The target is a homolog of dynein axonemal assembly factor 1 from hard ticks (Ixodidae). The site is a face of strands and neighboring loops, where aromatic side chains lie among acidic and polar ones.

Target sequence: MPITLQSNRIVKLEGLEKNRELCHLYISHNGIEQIENLENNIKLETLDLAANRIKHLKNIDHLVNIEEFWFNDNQIESFEEIEVLKHFPKLATVYLANNPIEKNPMYRRKIMMVSPTVTQIDATMCRK

Starting binder, a 65-residue minibinder: ARELLERIDRLIDAGQYEEAAALFREAAKIPGMSKEDLRELRRQAFILKEQGVISPEESSNPARP

Co-folded model of the target and the binder:
């Protein structure tokens, strides 16, 4: 079940508490600064928060079913934020381009170290 | 839809981004695409957005219900 809220000037992620069956959340191009209020959305396979104002990848380590992780065009700086990806055993696709962290020469290698399952980083395949 | 996605890929590989964007806009209107096809369409959307030939808004929802 998808929910599509992209480009809606949303600044606070909320209102999804009853959507326990939600698998695909598309909420890119908003003004969201914090990942929050996803406690009950354990079935998420796609989380698209691209083009928001996010600095910290917190409050998502319980989302163990994530396969696609779209966080390009945010403000993520530190490899400590990447450590969250270890909680996603099904992770296949990661977008983190256009964050400060992409400027680090170890960017792609760190993602692959943290996530043994990832096969695509941004638009470029990284395994097989 | 798959034939259209393959044509978009060939145009991207050839550096013909404006033509690829035109086909992308057609593909983005196709309902009921498979999970794999949607993933590829979103990958193409990212590439075309990075090339400046589609808007960020166009890239964020490439297929509609």
């Amino acid at each position: 079940m998808p929910i599509t809220l992209q480009s809606n000037r949303i600044v606070k992620l909320e209102g999804l508490e009853k959507n326990r069956e939600l698998c695909h959340l598309y909420i890119s191009h908003n003004g969201i600064e914090q990942i929050e209020n996803l406690e009950n959305n354990i079935k998420l396979e796609t989380l698209d928060l691209a083009a928001n104002r996010i600095k910290h990848l917190k409050n998502i380590d319980h989302l163990v079913n994530i396969e696609e992780f779209w966080f390009n065009d945010n403000q993520i700086e530190s490899f400590e934020e990447i450590e969250v990806l270890k909680h996603f055993p099904k992770l296949a696709t990661v977008y983190l381009a256009n964050n400060p962290i992409e400027k680090n020469p170890m960017y792609r290698r760190k993602i692959m170290m943290v996530s043994p399952t990832v096969t695509q980083i941004d638009a470029t395949m990284c395994r097989k | 839809a798959r034939e259209l996605l393959e044509r978009i890929d060939r145009l991207i590989d050839a550096g013909q981004y404006e033509e690829a964007a035109a086909l992308f806009r057609e593909a983005a209107k196709i309902p009921g695409m498979s999970k794999e096809d949607l993933r590829e369409l979103r990958r193409q959307a990212f590439i075309l957005k990075e090339q400046g030939v589609i808007s960020p808004e166009e890239s964020s929802n490439p297929a509609r219900p």

Every structure and outcome here is computed, and none is measured. Each round mutates the template, meaning the best design so far, and is compared with it. Mutations are always in the binder, and the residues they contact are the target's.

Problem. Round 1 makes Arg42Glu and Phe46Ile in the binder's third helix. Arg42 rests on target Tyr26 and Trp70 and forms a salt bridge with Asp48, while Phe46 lies against target Asn72, Tyr95, Ala97 and Ala123. Can you tell whether the pair improves or worsens predicted binding?

Solution. It worsens it greatly, and the model cannot place the binder reliably. Glutamate probably repels target Asp48, and isoleucine lacks the ring's broad surface, but either could be responsible.

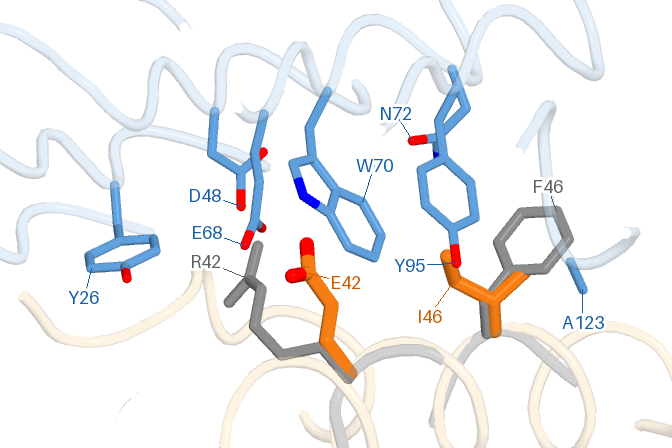
Arg42Glu and Phe46Ile laid onto the template's pose near target Tyr26, Asp48, Trp70 and Tyr95, with old side chains gray, new ones orange and target residues blue. These views use one predicted model apiece and draw its polar contacts as dashes; the description keeps to bonds found in a majority of the models.

Problem. Round 2 makes Glu50Lys and Pro56Lys. Helical Glu50 hydrogen-bonds to target Asn98 but sits near the like-charged Asp73. Pro56, in the binder's loop, rests on target His29 and bonds to it through the backbone. Would this variant hurt the binder's predicted grip?

Solution. Yes, it would weaken it. Lys50 finds no lasting partner, and Lys56 only grazes target His29. Removing the repulsion apparently does not repay the lost contacts.

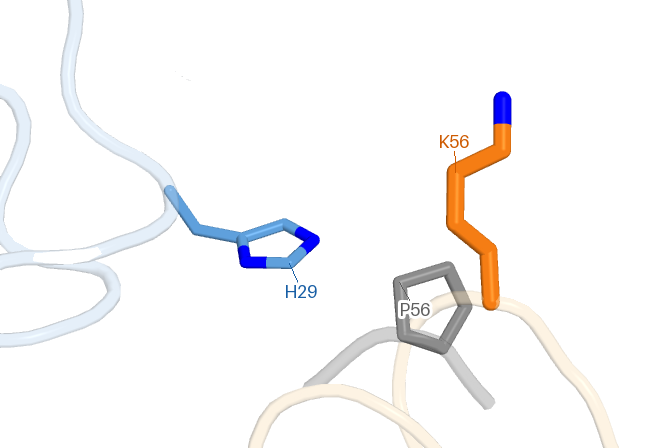
Pro56Lys beside target His29.

Problem. Round 3 makes Arg39Tyr and Arg43Trp in the helix. Arg39 forms a salt bridge with target Glu68, and Arg43 lies on target Ala123, hydrogen-bonding to its backbone. Is the variant predicted to outperform the template?

Solution. No, it falls far short, with no dependable pose. Bulky, uncharged rings probably replace the arginines' polar contacts poorly.

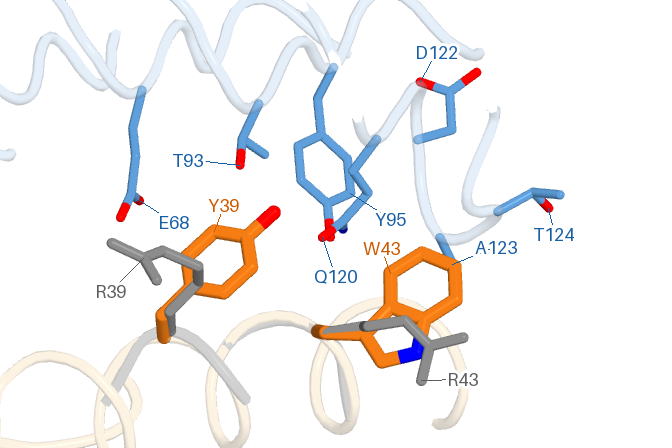
Arg39Tyr and Arg43Trp laid onto the template's pose near target Glu68 and Ala123.

Problem. Round 4 makes Asn61Val and Ala63Ser, at loop positions with no stable hold on the target. Does the pair improve predicted binding, or is it a liability?

Solution. It improves binding in the model, and both mutations enter the template. Val61 brushes target Gln6, Ser63 stays free, and the binder's Pro62 now settles on target Tyr26. The gain may come from a better-seated loop.

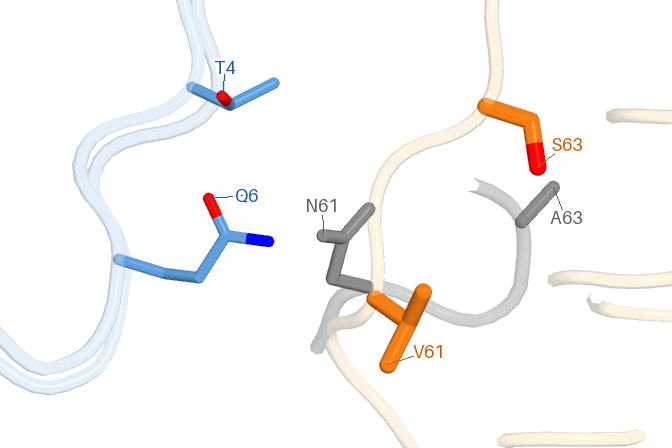
Asn61Val and Ala63Ser near target Thr4 and Gln6.

Problem. Round 5 makes Lys49Arg and Glu57Ser. Helical Lys49 forms a salt bridge with target Asp73, and the loop's Glu57 skims target Ser7. Is computed binding better or worse?

Solution. Worse. Neither new residue keeps a contact, although arginine retains the positive charge. The lost salt bridge may contribute, but the two mutations' effects cannot be separated.

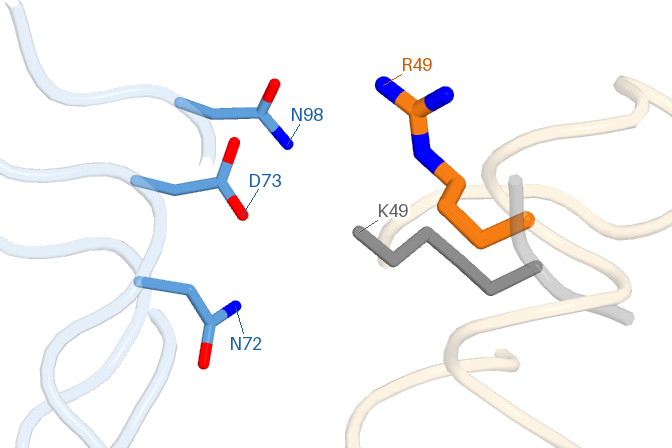
Lys49Arg near target Asn72, Asp73 and Asn98.

Problem. Round 6 makes Phe46Ile and Pro62Tyr. Phe46 covers the patch around target Tyr95 and Ala97, and Pro62 sits on target Tyr26. Would the modelled grip suffer?

Solution. Yes, severely, and no trustworthy pose emerges. Both variants with Ile46 have now fared this way, which casts suspicion on it, though losing proline's rigidity could also unsettle the loop.

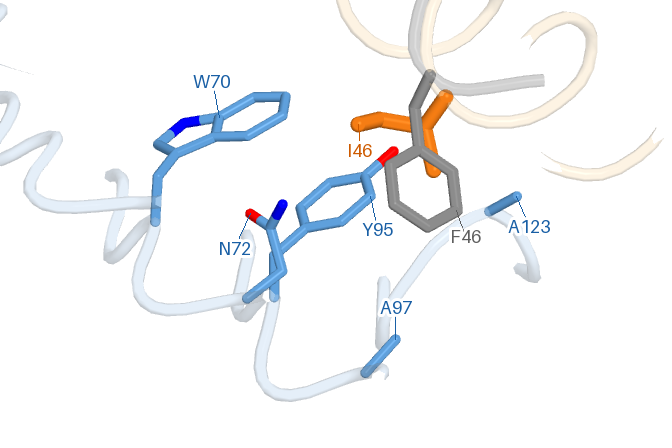
Phe46Ile among target Trp70, Asn72, Tyr95, Ala97 and Ala123.

Problem. Round 7 makes Phe46Leu alone, replacing the ring that spans target Asn72, Tyr95, Ala97 and Ala123. Does leucine outperform it in the prediction?

Solution. No, it underperforms by a wide margin. Leu46 keeps target Asn72 and Tyr95 but misses both alanines, and the binder's Arg43 loses its backbone bond to target Ala123. Hydrophobicity alone seems insufficient: the patch appears to need the ring's reach and flat shape.

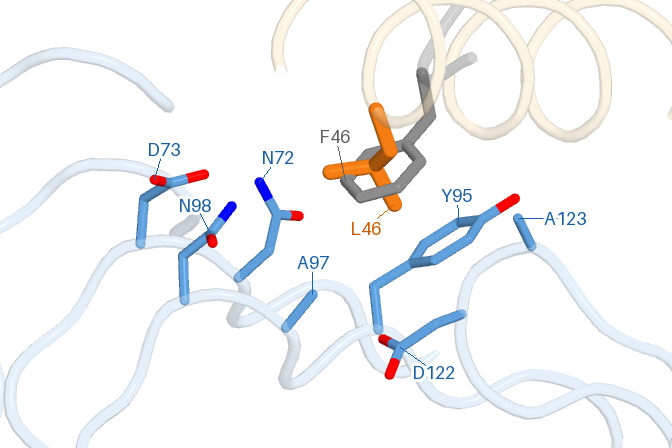
Phe46Leu near target Asn72, Tyr95, Ala97 and Ala123.

Problem. Round 8 makes Arg43Lys and Phe46Gly, changing two residues that lean on target Ala123. Is the pair a predicted improvement or a liability?

Solution. A major liability, leaving the binder's placement uncertain. Glycine removes the ring altogether and tends to destabilize helices. That could explain the result, so little is learned about Lys43.

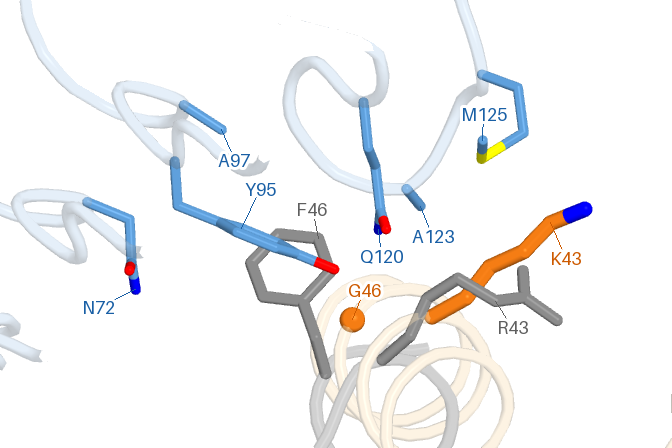
Arg43Lys and Phe46Gly near target Tyr95, Ala97 and Ala123.

Problem. Round 9 makes Arg39Met. Arg39 both lies against target Glu68 and pairs with its charge. Can you tell which way predicted binding moves?

Solution. It worsens. Met39 still lies against target Glu68 but cannot form the salt bridge. Since this mutation comes alone, it suggests that the charge matters here.

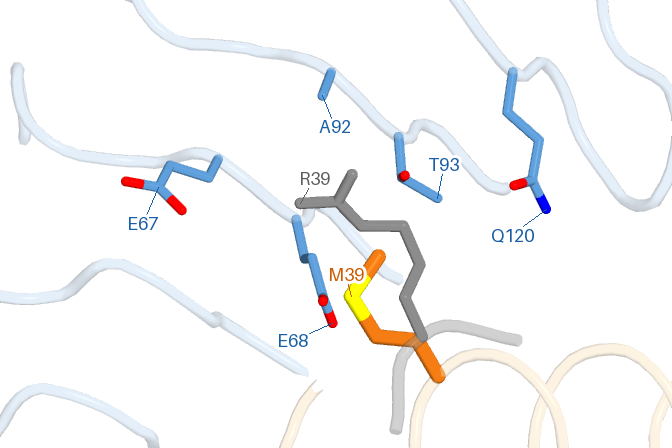
Arg39Met near target Glu67, Glu68 and Thr93.

Problem. Round 10 makes Glu36Lys and Arg42Lys in the helix. Glu36 has no regular target partner, while Arg42 contacts target Tyr26, Trp70 and Asp48. Would the variant loosen the predicted grip?

Solution. No, it would improve it, and the template takes both mutations. Lys42 keeps arginine's contacts, and Lys36 makes none. The binder's Leu38 now meets target Tyr26, and its Ser60 trades target Gln6 for a hydrogen bond to Ser7. Slimmer Lys42 may leave room for Leu38, or Lys36 may suit the acidic surface from a distance.

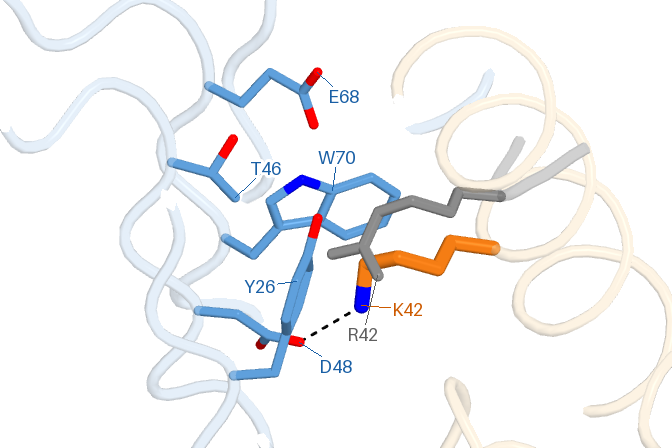
Arg42Lys near target Tyr26, Asp48 and Trp70.

Problem. Round 11 makes Arg39Leu, again replacing the salt-bridge partner of target Glu68. Is this variant expected to bind better than the template?

Solution. No, much worse. Leu39 touches target Glu68 without pairing with it, while the binder's Lys35 comes off target His24 and its Lys42 off target Tyr26. As with methionine, a nonpolar side chain seems a poor neighbor for this carboxylate.

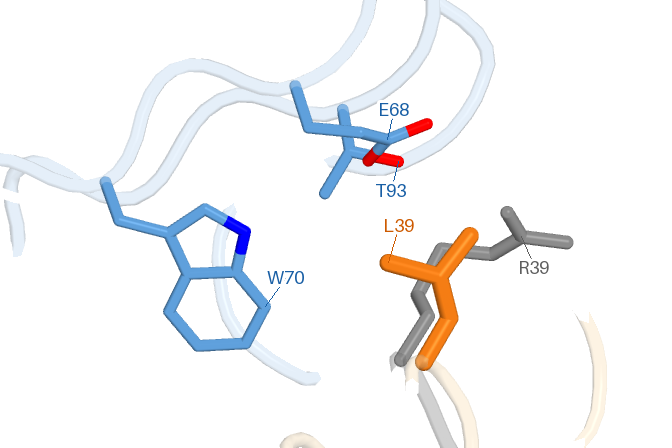
Arg39Leu near target Glu68, Trp70 and Thr93.

Problem. Round 12 makes Asp9Asn in the first helix, where Asp9 has no persistent target contact. Does it help or harm predicted binding?

Solution. Neither; it looks neutral, and the template keeps Asp9. Asn9 also makes no contact, probably lying too far away to matter.

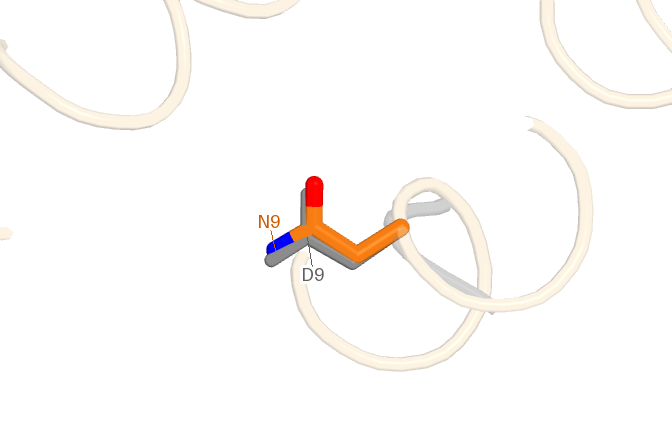
Asp9Asn, with no target residue close enough to draw.

Problem. Round 13 makes Ser60Gly and Ser63Thr in the loop. Ser60 hydrogen-bonds to target Ser7 and rests on His29, while Ser63 has a backbone hydrogen bond with target Gln6. Does modelled binding improve or worsen?

Solution. It worsens sharply, and the model settles on no convincing pose. Glycine removes a hydroxyl and adds flexibility, while threonine's branch may crowd the loop. Either could dislodge it.

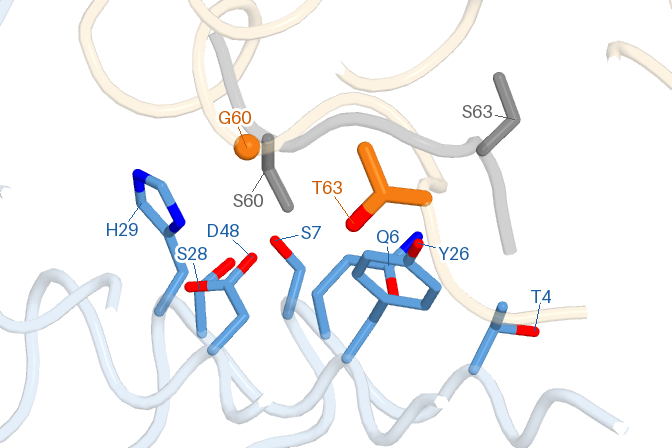
Ser60Gly and Ser63Thr laid onto the template's pose near target Gln6, Ser7 and His29.

Problem. Round 14 makes Phe46Leu and Ser59Thr. Phe46 still covers the patch at target Tyr95, and Ser59 only just reaches target His29. Would this hurt the predicted grip?

Solution. Yes, greatly. Thr59 gains a hydrogen bond to target His29, but Leu46 again misses target Ala97 and Ala123, and the binder's Glu50 releases target Asn98. Given round 7, leucine is the likely cause.

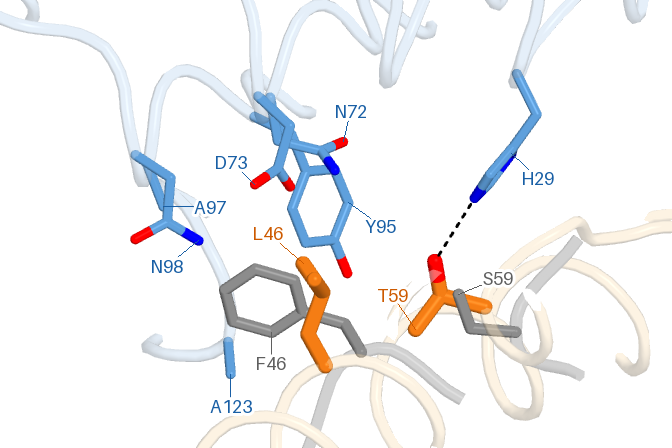
Phe46Leu and Ser59Thr near target His29, Asn72, Tyr95 and Ala97.

Problem. Round 15 makes Leu38Pro and Lys42Tyr. Both old residues rest on target Tyr26, and Lys42 also contacts target Trp70 and Asp48. Does the variant outperform the template in the model?

Solution. No, it underperforms. Tyr42 lies on target Trp70 and Tyr95 and bonds to Asn72, but Pro38 only grazes target Tyr26 and Trp70. The binder's Lys35 loses its salt bridges to target Glu45 and Glu67, perhaps because proline distorts that end of the helix.

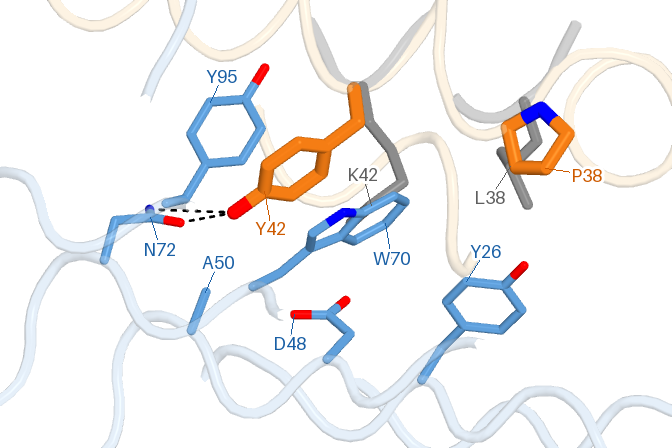
Leu38Pro and Lys42Tyr near target Tyr26, Asp48, Trp70 and Tyr95.

Problem. Round 16 makes Ile47Leu and Ser59Leu. Helical Ile47 sits against target Ala123, and Ser59 lightly touches target His29. Is the pair an asset or a liability for predicted binding?

Solution. A large liability. Leu47 keeps target Ala123 and Leu59 presses on His29, but the binder's Ser60 leaves His29, its Leu38 leaves target Tyr26, and its Pro62 loses a backbone bond to target Gln6. A bulkier residue 59 may displace the loop, though Leu47 could share the blame.

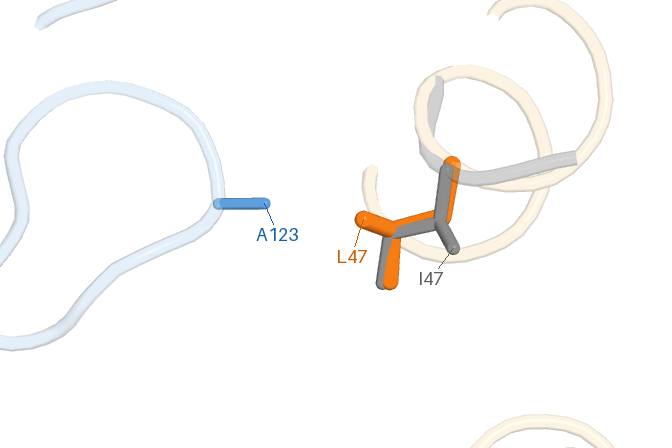
Ile47Leu beside target Ala123.

Problem. Round 17 makes Lys42Arg and Val61Leu. Lys42 contacts target Tyr26, Trp70 and Asp48, and Val61 brushes target Gln6 and Asp48. Can you tell how computed binding responds?

Solution. It worsens. Both new residues keep the old contacts, yet the binder's Leu38 comes off target Tyr26. This fits the idea that lysine leaves room for Leu38, without excluding an effect of Leu61.

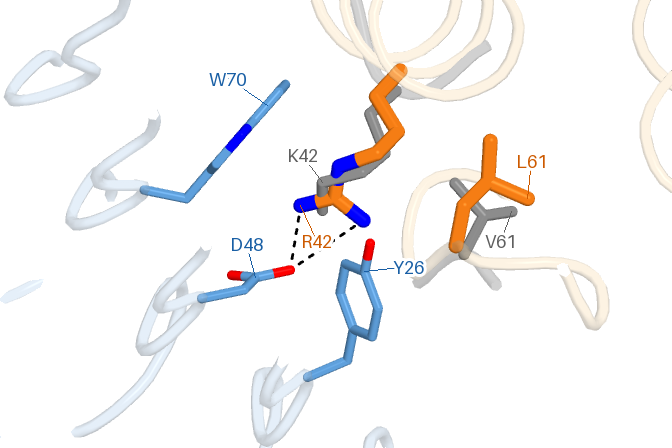
Lys42Arg and Val61Leu near target Tyr26, Asp48 and Trp70.

Problem. Round 18 makes Pro56Asn in the loop, where Pro56 has a backbone hydrogen bond with target His29. Would it weaken the predicted grip?

Solution. No, it would improve it, and Asn56 joins the template. The backbone bond remains, while the binder's Lys42 moves from target Tyr26 and Asp48 to rest on Tyr95 and hydrogen-bond to Asn72. Asparagine may let the loop and helix settle differently, but its own contacts do not explain the gain.

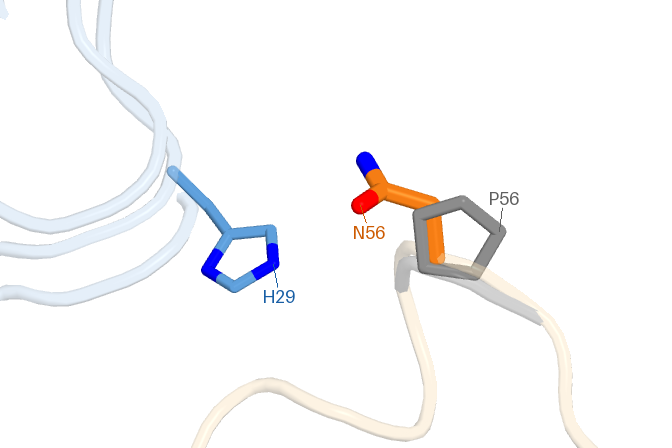
Pro56Asn beside target His29.

Problem. Round 19 makes Lys42Ile and Ile47Val. Lys42 lies across target Trp70 and Tyr95 and bonds to Asn72, while Ile47 touches target Ala123. Is the variant predicted to outperform the template?

Solution. No, it does far worse, and its pose cannot be trusted. Isoleucine lacks lysine's reach and polar tip, and valine offers less surface, so both may contribute.

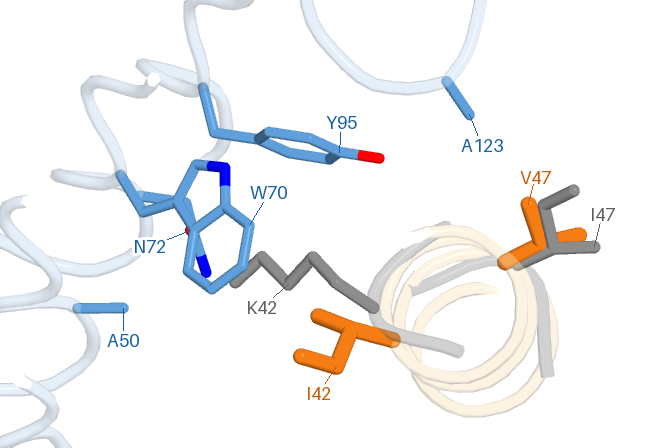
Lys42Ile and Ile47Val near target Trp70, Asn72, Tyr95 and Ala123.

The best design comes from round 18 and carries Glu36Lys, Arg42Lys, Pro56Asn, Asn61Val and Ala63Ser. It is predicted to bind far better than the start, with a confidently modelled interface.

Final binder: ARELLERIDRLIDAGQYEEAAALFREAAKIPGMSKKDLRELKRQAFILKEQGVISNEESSVPSRP

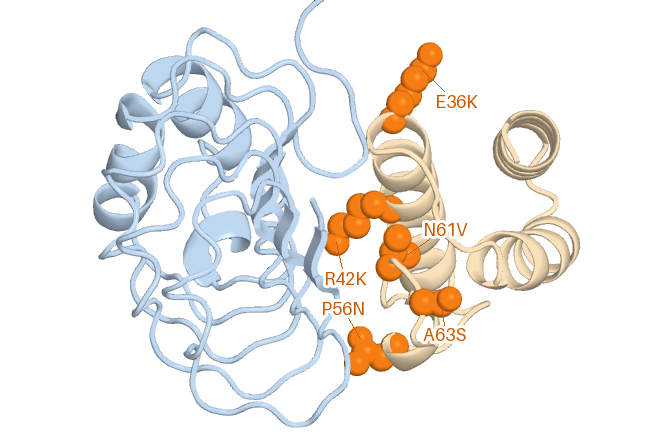
The final complex, with the target pale blue, the binder pale orange and side chains that differ from the start as orange spheres.

The predictions favor a third helix that meets this target's acids with positive charge and covers its aromatic patch. Single mutations give the firmest lessons: keep phenylalanine at binder position 46, over target Tyr95, Ala97 and Ala123, and arginine at 39, against target Glu68. Long, positive side chains suit 42, with lysine apparently ahead of arginine, although that rests on paired mutations. The best model also has Lys35 bridging target Glu45 and Glu67, Leu38 on target Tyr26, Arg43 and Ile47 on target Ala123, and Glu50 bonded to target Asn98.

In the binder's loop, the predictions favor asparagine at 56 and small polar serines at 59 and 60, beside target His29 and Ser7. Pro62 rests on target Thr4, Gln6 and Tyr26, and Arg64 on target Gln6 and Ser7. Avoid smaller aliphatic residues at 46 and nonpolar ones at 39. On weaker, paired evidence, also avoid acidic or short nonpolar residues at 42, proline at 38, leucine at 59 and glycine at 60.